# A minibinder interface on an Acinetobacter Knr4/Smi1-like protein

The binder covered a surface of loops and short helical stretches on a Knr4/Smi1-like domain-containing protein from Acinetobacter. The site was rich in acidic side chains, interspersed with glycines and aromatic rings. All structures and binding effects described here were computed rather than measured, however plausible they seem.

Target sequence: MKMIQKQLEDIQSWLEQHAPQIAKQSLNPAANSVEIEGFEHQISRTLPEDFKALYRWHNGMNEEENLGSLFYGMAFLSLATIENRRLELADLVDELFVLEHADPQINPSNAYHRDWIQFAHDGGRTGLYLDLAPTALGVSGQVIFIDHDYNVGILVANSIDDLLQQFCQDLQADLYQLNEEALEDENEFLETDPTIDIINWHMSERWARPDFE

Starting binder, 73 residues: MTKEEKYELLIKKIEDMLEYLEENGIKVHDFLFFLKSMKYKAKKYPDAYIESIDFQMRKLNIHIDDVYKAIAQ

Here is the predicted structure of the unmutated complex.
Amino acid sequence: MKMIQKQLEDIQSWLEQHAPQIAKQSLNPAANSVEIEGFEHQISRTLPEDFKALYRWHNGMNEEENLGSLFYGMAFLSLATIENRRLELADLVDELFVLEHADPQINPSNAYHRDWIQFAHDGGRTGLYLDLAPTALGVSGQVIFIDHDYNVGILVANSIDDLLQQFCQDLQADLYQLNEEALEDENEFLETDPTIDIINWHMSERWARPDFE
Amino acid sequence: MTKEEKYELLIKKIEDMLEYLEENGIKVHDFLFFLKSMKYKAKKYPDAYIESIDFQMRKLNIHIDDVYKAIAQ
Repeated sequence: MKMIQKQLEDIQSWLEQHAPQIAKQSLNPAANSVEIEGFEHQISRTLPEDFKALYRWHNGMNEEENLGSLFYGMAFLSLATIENRRLELADLVDELFVLEHADPQINPSNAYHRDWIQFAHDGGRTGLYLDLAPTALGVSGQVIFIDHDYNVGILVANSIDDLLQQFCQDLQADLYQLNEEALEDENEFLETDPTIDIINWHMSERWARPDFE
Repeated sequence: MTKEEKYELLIKKIEDMLEYLEENGIKVHDFLFFLKSMKYKAKKYPDAYIESIDFQMRKLNIHIDDVYKAIAQ
């Protein structure tokens, strides 16, 4: 826990210096214990401590304004939005499909499953999920990326701790920048270098899976 | 194309886009985020994202060949 606290402090400082609109306007206030415990009750699952620590930092982003982005240029979802999306997807369970390709840590039959907690999305057909039901090769609490257009799953990190560590490293390596045209629209859109853009995984050096195409 | 044919084509494309969003459970508000993101990336890094844009546009029944035909008229 002490390492994740340092990572979140470093991320906060980076945002305050380089993306103050994201830090002060786009990000919601911290989730309190009632919100986190209520969410665990709603999903009938105990969340990993690092996932809860992330939400004690900020409860997602203000989605009504569509301003800003965070992990991999995605919208970072509030607990309320996560739950609403889960309820909407529950009506589509019989229409869920098996992933055609997935990293070995990802169970391909869990598409739209109750044990995948979507905490980020690109507004379209991809997102990041907390995975509470990995294969025997994975770890509960791992972070996965799902592309519903290609029906693929990619392991992003073994934990929220590891996701945040990578995010910190990528910020320090200048692999994130504010888009200049978005700034003209008064939007601090934090975008990745194409080499790490998981939304465009098939063209990304870090994320490419040629056999998944 | 007659004006009537152009109108019918444009209405068909609007209907195709609405159907795509409804079938995939995509909210209009979220799709605006997606479209802005795609525009920003493609304008800055066209070589990396032109194929992704074409793929997404084809899902909305927008094909680059139709655009070239219209321009060549």

Mutations always refer to the binder, and each design was built on the running best and compared with it.

## Helix 2 and its surroundings

The first design combined F33L, K39H and K43R. Binder F33 lay against target N66, M74, A75, D122 and F189, while both lysines paired with target E181. Predicted affinity fell sharply, and no reliable pose emerged. Leucine may have filled the ring's space poorly, though the mutations were not separated.

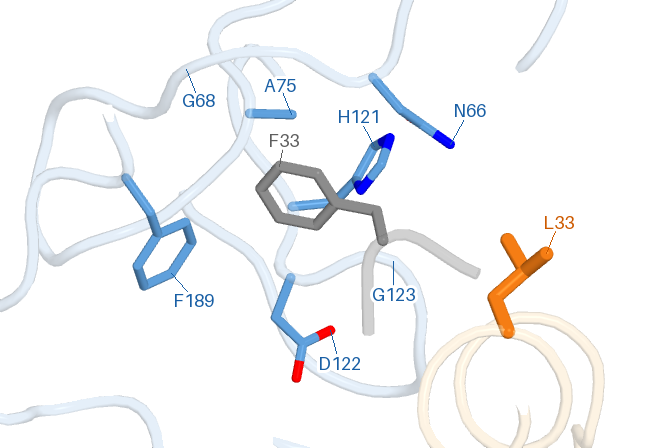
F33L, overlaid on the earlier pose near target A75, D122 and F189, with the old side chain gray, the new one orange and target residues blue. Dashes in these pictures mark polar contacts in a single prediction; the description keeps to bonds found in a majority of the models.

F33T came next, with K41R at a salt bridge to target D197 and Y45I at a contact with target P194. The set was expected to weaken binding greatly. The binder could not be placed with confidence, perhaps because threonine offered much less nonpolar surface than phenylalanine.

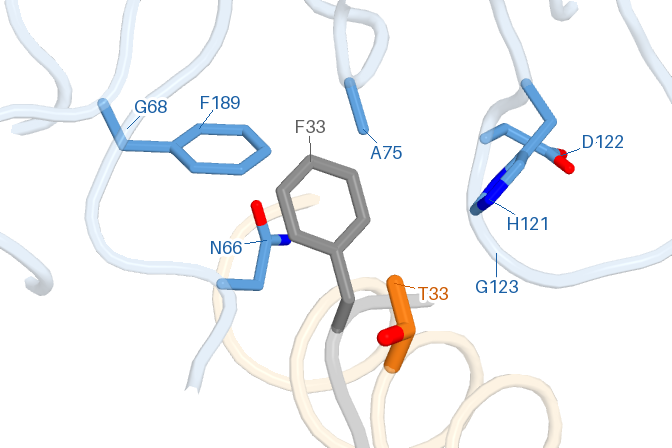
F33T near target A75, D122 and F189.

D30Y and Y49F replaced an aspartate that paired with target R85 beside G123, and a tyrosine without a steady partner. The variant was predicted to bind far worse. The pose shifted, Y30 only grazed target E88, and F49 found no partner. Losing the salt bridge was a likely contributor.

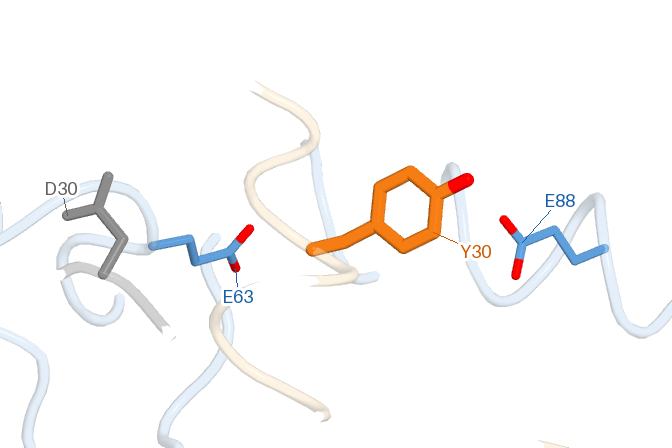
D30Y near target E63 and E88, with the old binder overlaid on the new pose.

K3R, away from the interface, accompanied H29Y. Binder H29 touched target E63, E64 and N66, hydrogen-bonding to the E63 backbone. The modelled interface was much weaker. Y29 lost that bond, and binder D30 sat near the like-charged target E63, but neither change was clearly the cause.

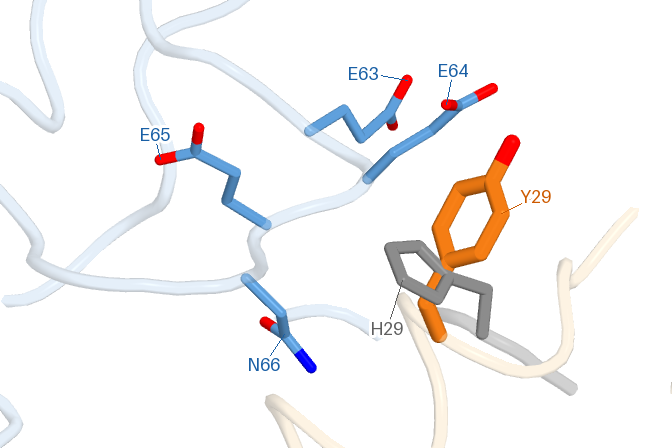
H29Y near target E63, E64 and N66.

H29Y was then combined with S52N and R58H in helix 3, where S52 only brushed target N200 and R58 had no steady contact. This binder far outperformed the running best in the prediction, and all three mutations were carried forward. Y29 rested on target E63 and A75, N52 on target M203, and H58 on target Y150. Since H29Y also appeared in the preceding design, the new helix 3 contacts seemed the likelier source of the gain.

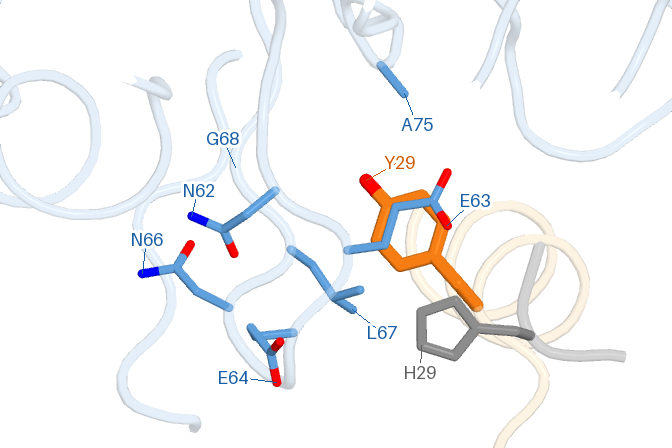
H29Y near target E63, L67 and A75.

## The acidic rim and the aromatic contacts

D30I, Y40N and F55S were introduced together. Binder D30 paired with target R85, Y40 lay across target N179, E181, A182 and F189 while hydrogen-bonding to D185, and F55 met target Y150, W201 and H202. Predicted affinity dropped steeply. In a shifted pose, I30 lacked the salt bridge, N40 kept only target N179 and E181, and S55 hydrogen-bonded to target H202. Small polar residues probably could not replace the broad rings.

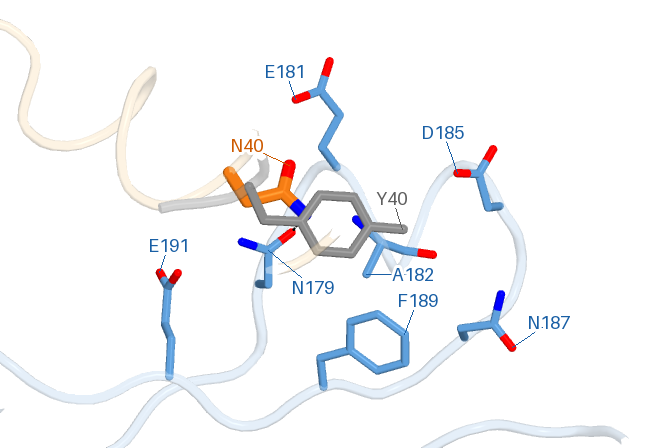
Y40N near target N179, E181, D185 and F189.

K43R altered a salt bridge to target E181, alongside D54T at a position with no steady contact. The pair was expected to weaken binding substantially. R43 kept the bridge, but binder K39 switched from target E181 to D185, and binder N52 and F55 lost packing against target M203 and H202, respectively. These changes did not clearly explain so large a loss.

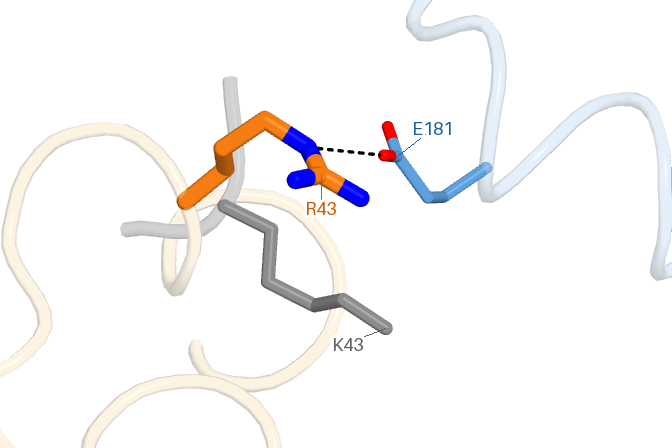
K43R beside target E181.

Y29N, F33H and Y45I replaced rings resting, respectively, on target E63 and A75, the patch around M74 and F189, and P194. The variant was predicted to bind much worse and had no dependable pose. A more polar ring at binder position 33 may have suited its patch poorly.

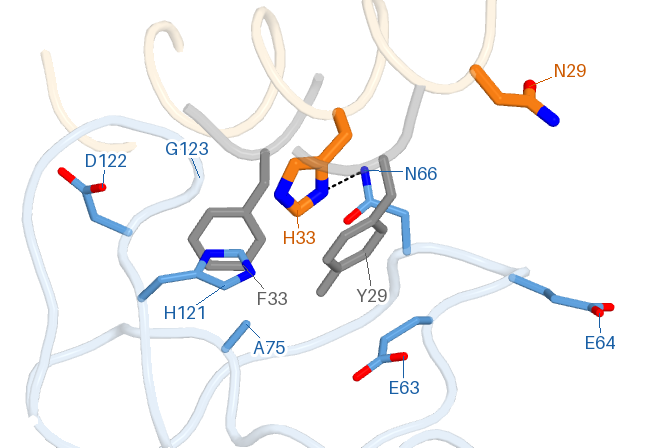
F33H and Y29N near target E63, A75 and D122.

D30A removed the partner of target R85, and Y49R replaced a tyrosine that by now touched target N200 and M203. The model indicated a far weaker interface. R49 formed salt bridges with target D147 and D149, but the pose moved, A30 held no contact, and binder F33 left target M74 and D122. The new charge pairs apparently did not offset the disturbance along helix 2.

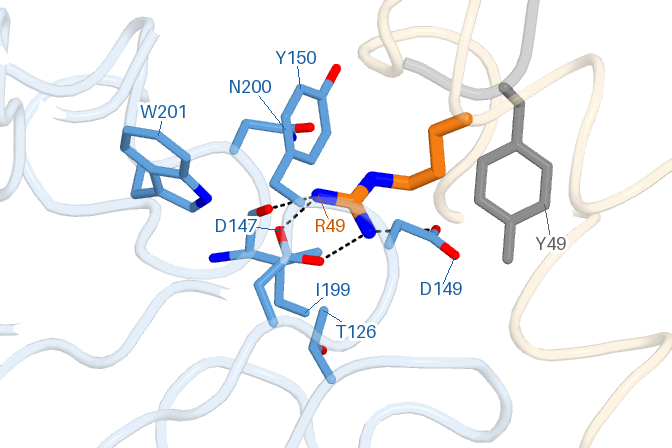
Y49R near target D147, D149 and I199, with the old binder overlaid on the new pose.

F34M, K41I and Y49Q changed a ring over target G123 and G124, the salt bridge to target D197, and the contact with target N200 and M203. The binder fell far short of the running best in the prediction. With no trustworthy pose, lost packing and lost charge pairing both remained possible causes.

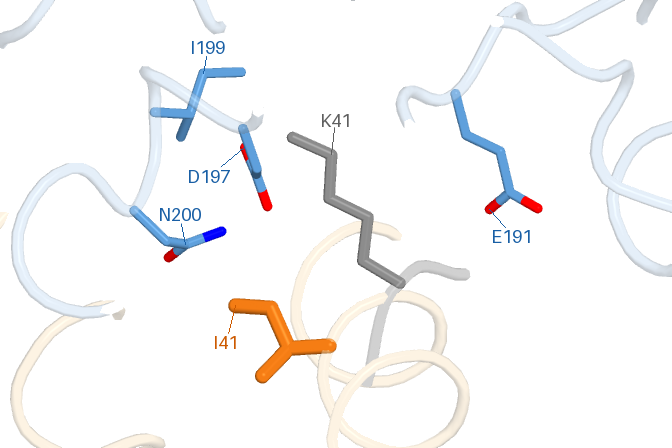
K41I near target E191 and D197.

K43R returned with K44Q and D66G. Binder K43, K44 and D66 formed salt bridges with target E181, E191 and R125, respectively, and K44 also hydrogen-bonded to target Q177. Predicted affinity went down. R43 kept its bridge, Q44 merely leaned on target E191, and G66 lost contact, suggesting a cost from the missing charge pairs.

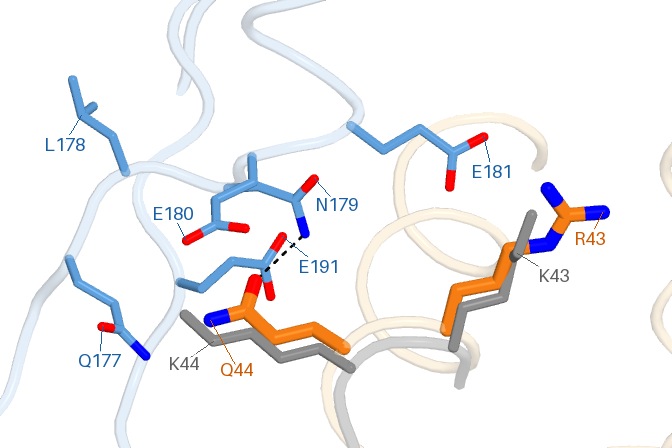
K44Q and K43R near target Q177, E181 and E191.

## The target loops facing helices 2 and 3

M17I changed a helix 1 residue with no steady target contact, and K36L a lysine lying against target L67. Binding was expected to be much weaker. No pose was convincing, so the contacts offered no explanation.

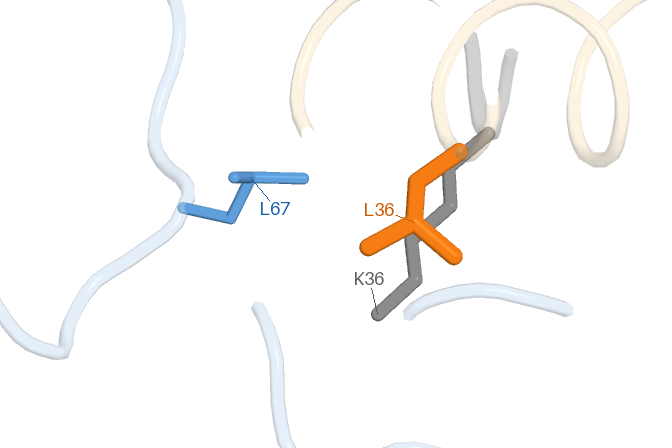
K36L beside target L67.

K3R, off the interface, was combined with S37Q and Q56N. Binder S37 touched target F189, and Q56 hydrogen-bonded to target N200. This variant was predicted to bind far less well. Q37 still met target F189, whereas N56 scarcely reached target N200. The shorter amide may have cost the bond, or the larger residue at binder position 37 may have fitted poorly.

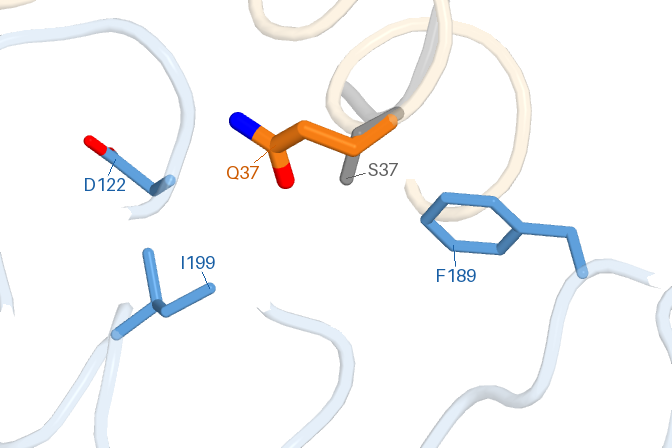
S37Q near target D122, F189 and I199.

F33E, F55W and D66L altered the ring against target M74 and F189, the ring against target Y150 and H202, and the partner of target R125. The modelled interface weakened greatly, leaving the binder's position uncertain. Placing a carboxylate among nonpolar groups and near target D122 was a plausible penalty.

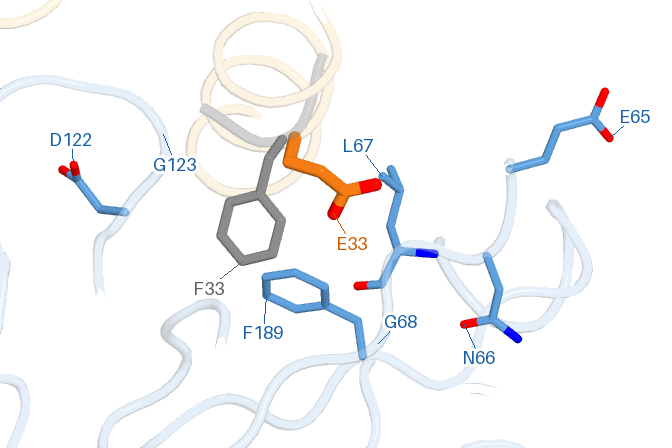
F33E, overlaid on the earlier pose near target L67, D122 and F189.

D30G and F55L changed the partner of target R85 and the ring against target Y150, W201 and H202. In the prediction, this binder underperformed the running best. G30 only skimmed target H121 and G123, L55 retained packing against target Y150 and H202, and binder K59 lost its bridge to target D149. Reduced charge pairing and packing could both have contributed.

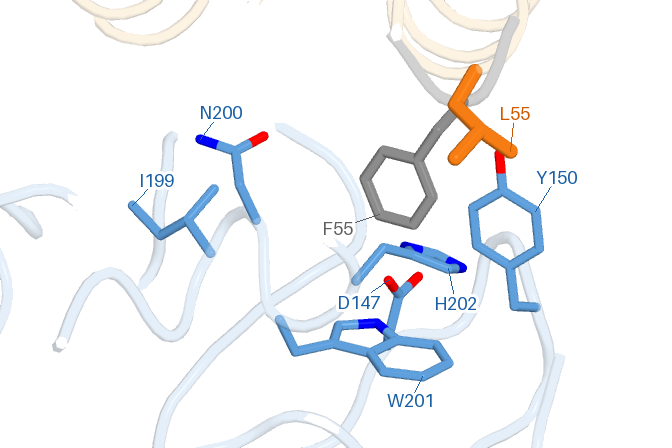
F55L near target Y150, W201 and H202.

A48F enlarged a residue that hardly reached target M203, while K59R replaced a lysine paired with target D147 and D149. Predicted affinity rose, and both mutations were carried forward. F48 spread over target P194, N200 and M203, and R59 kept the salt bridges while adding a hydrogen bond to the backbone of target I199. Either the added nonpolar surface or arginine's extra hydrogen-bond donors could have accounted for the gain.

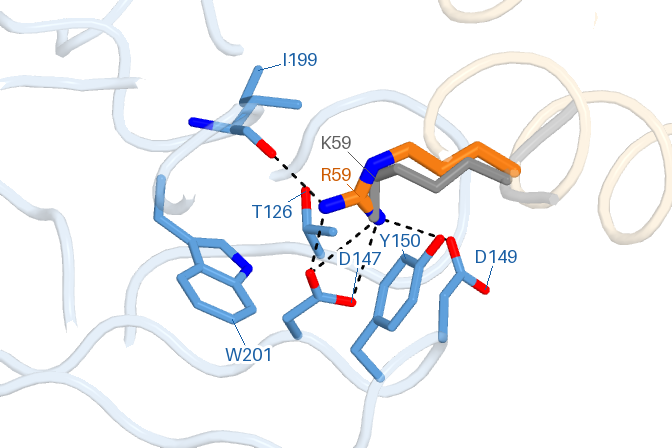
K59R near target D147, D149 and I199.

K36L was paired with K44G, replacing lysines that touched target L67 and target Q177 and E191, respectively. The pair was expected to weaken binding severely, and no reliable pose was found. Glycine may have loosened helix 2 as well as removing contacts, although K36L had accompanied a similar loss before.

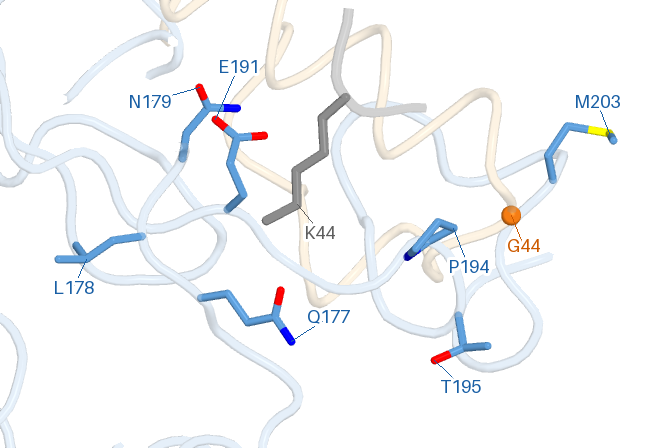
K44G, overlaid on the earlier pose near target Q177 and E191.

## The assembled interface

The best design overall carried H29Y, A48F, S52N, R58H and K59R. It was predicted to bind far better than the start, with a confidently modelled interface.

Final sequence: MTKEEKYELLIKKIEDMLEYLEENGIKVYDFLFFLKSMKYKAKKYPDFYIENIDFQMHRLNIHIDDVYKAIAQ

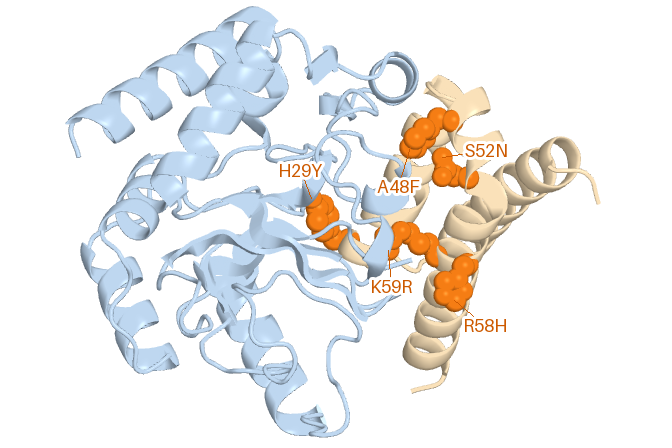
The final complex, with the target pale blue, the binder pale orange and side chains that differ from the start as orange spheres.

On binder helix 2, the predictions favored keeping aromatic rings: F33 against target M74, A75 and F189, F34 over target G123 and G124, and Y40 between target N179 and F189. They also favored an aspartate at position 30 for target R85, and lysines at 41, 43 and 44 along the acidic rim. On helix 3, they favored a large nonpolar F48, rings at 55 and 58 beside target Y150, amides at 52 and 56, arginine at 59 for target D147 and D149, and aspartate at 66 for target R125.

The predictions disfavored every design that replaced binder D30, F33, Y49 or F55, or that carried K36L or K43R. Because mutations always came in groups, these preferences remained inferences. The favored course was to preserve the central rings and salt bridges of helix 2 while adding contact along helix 3.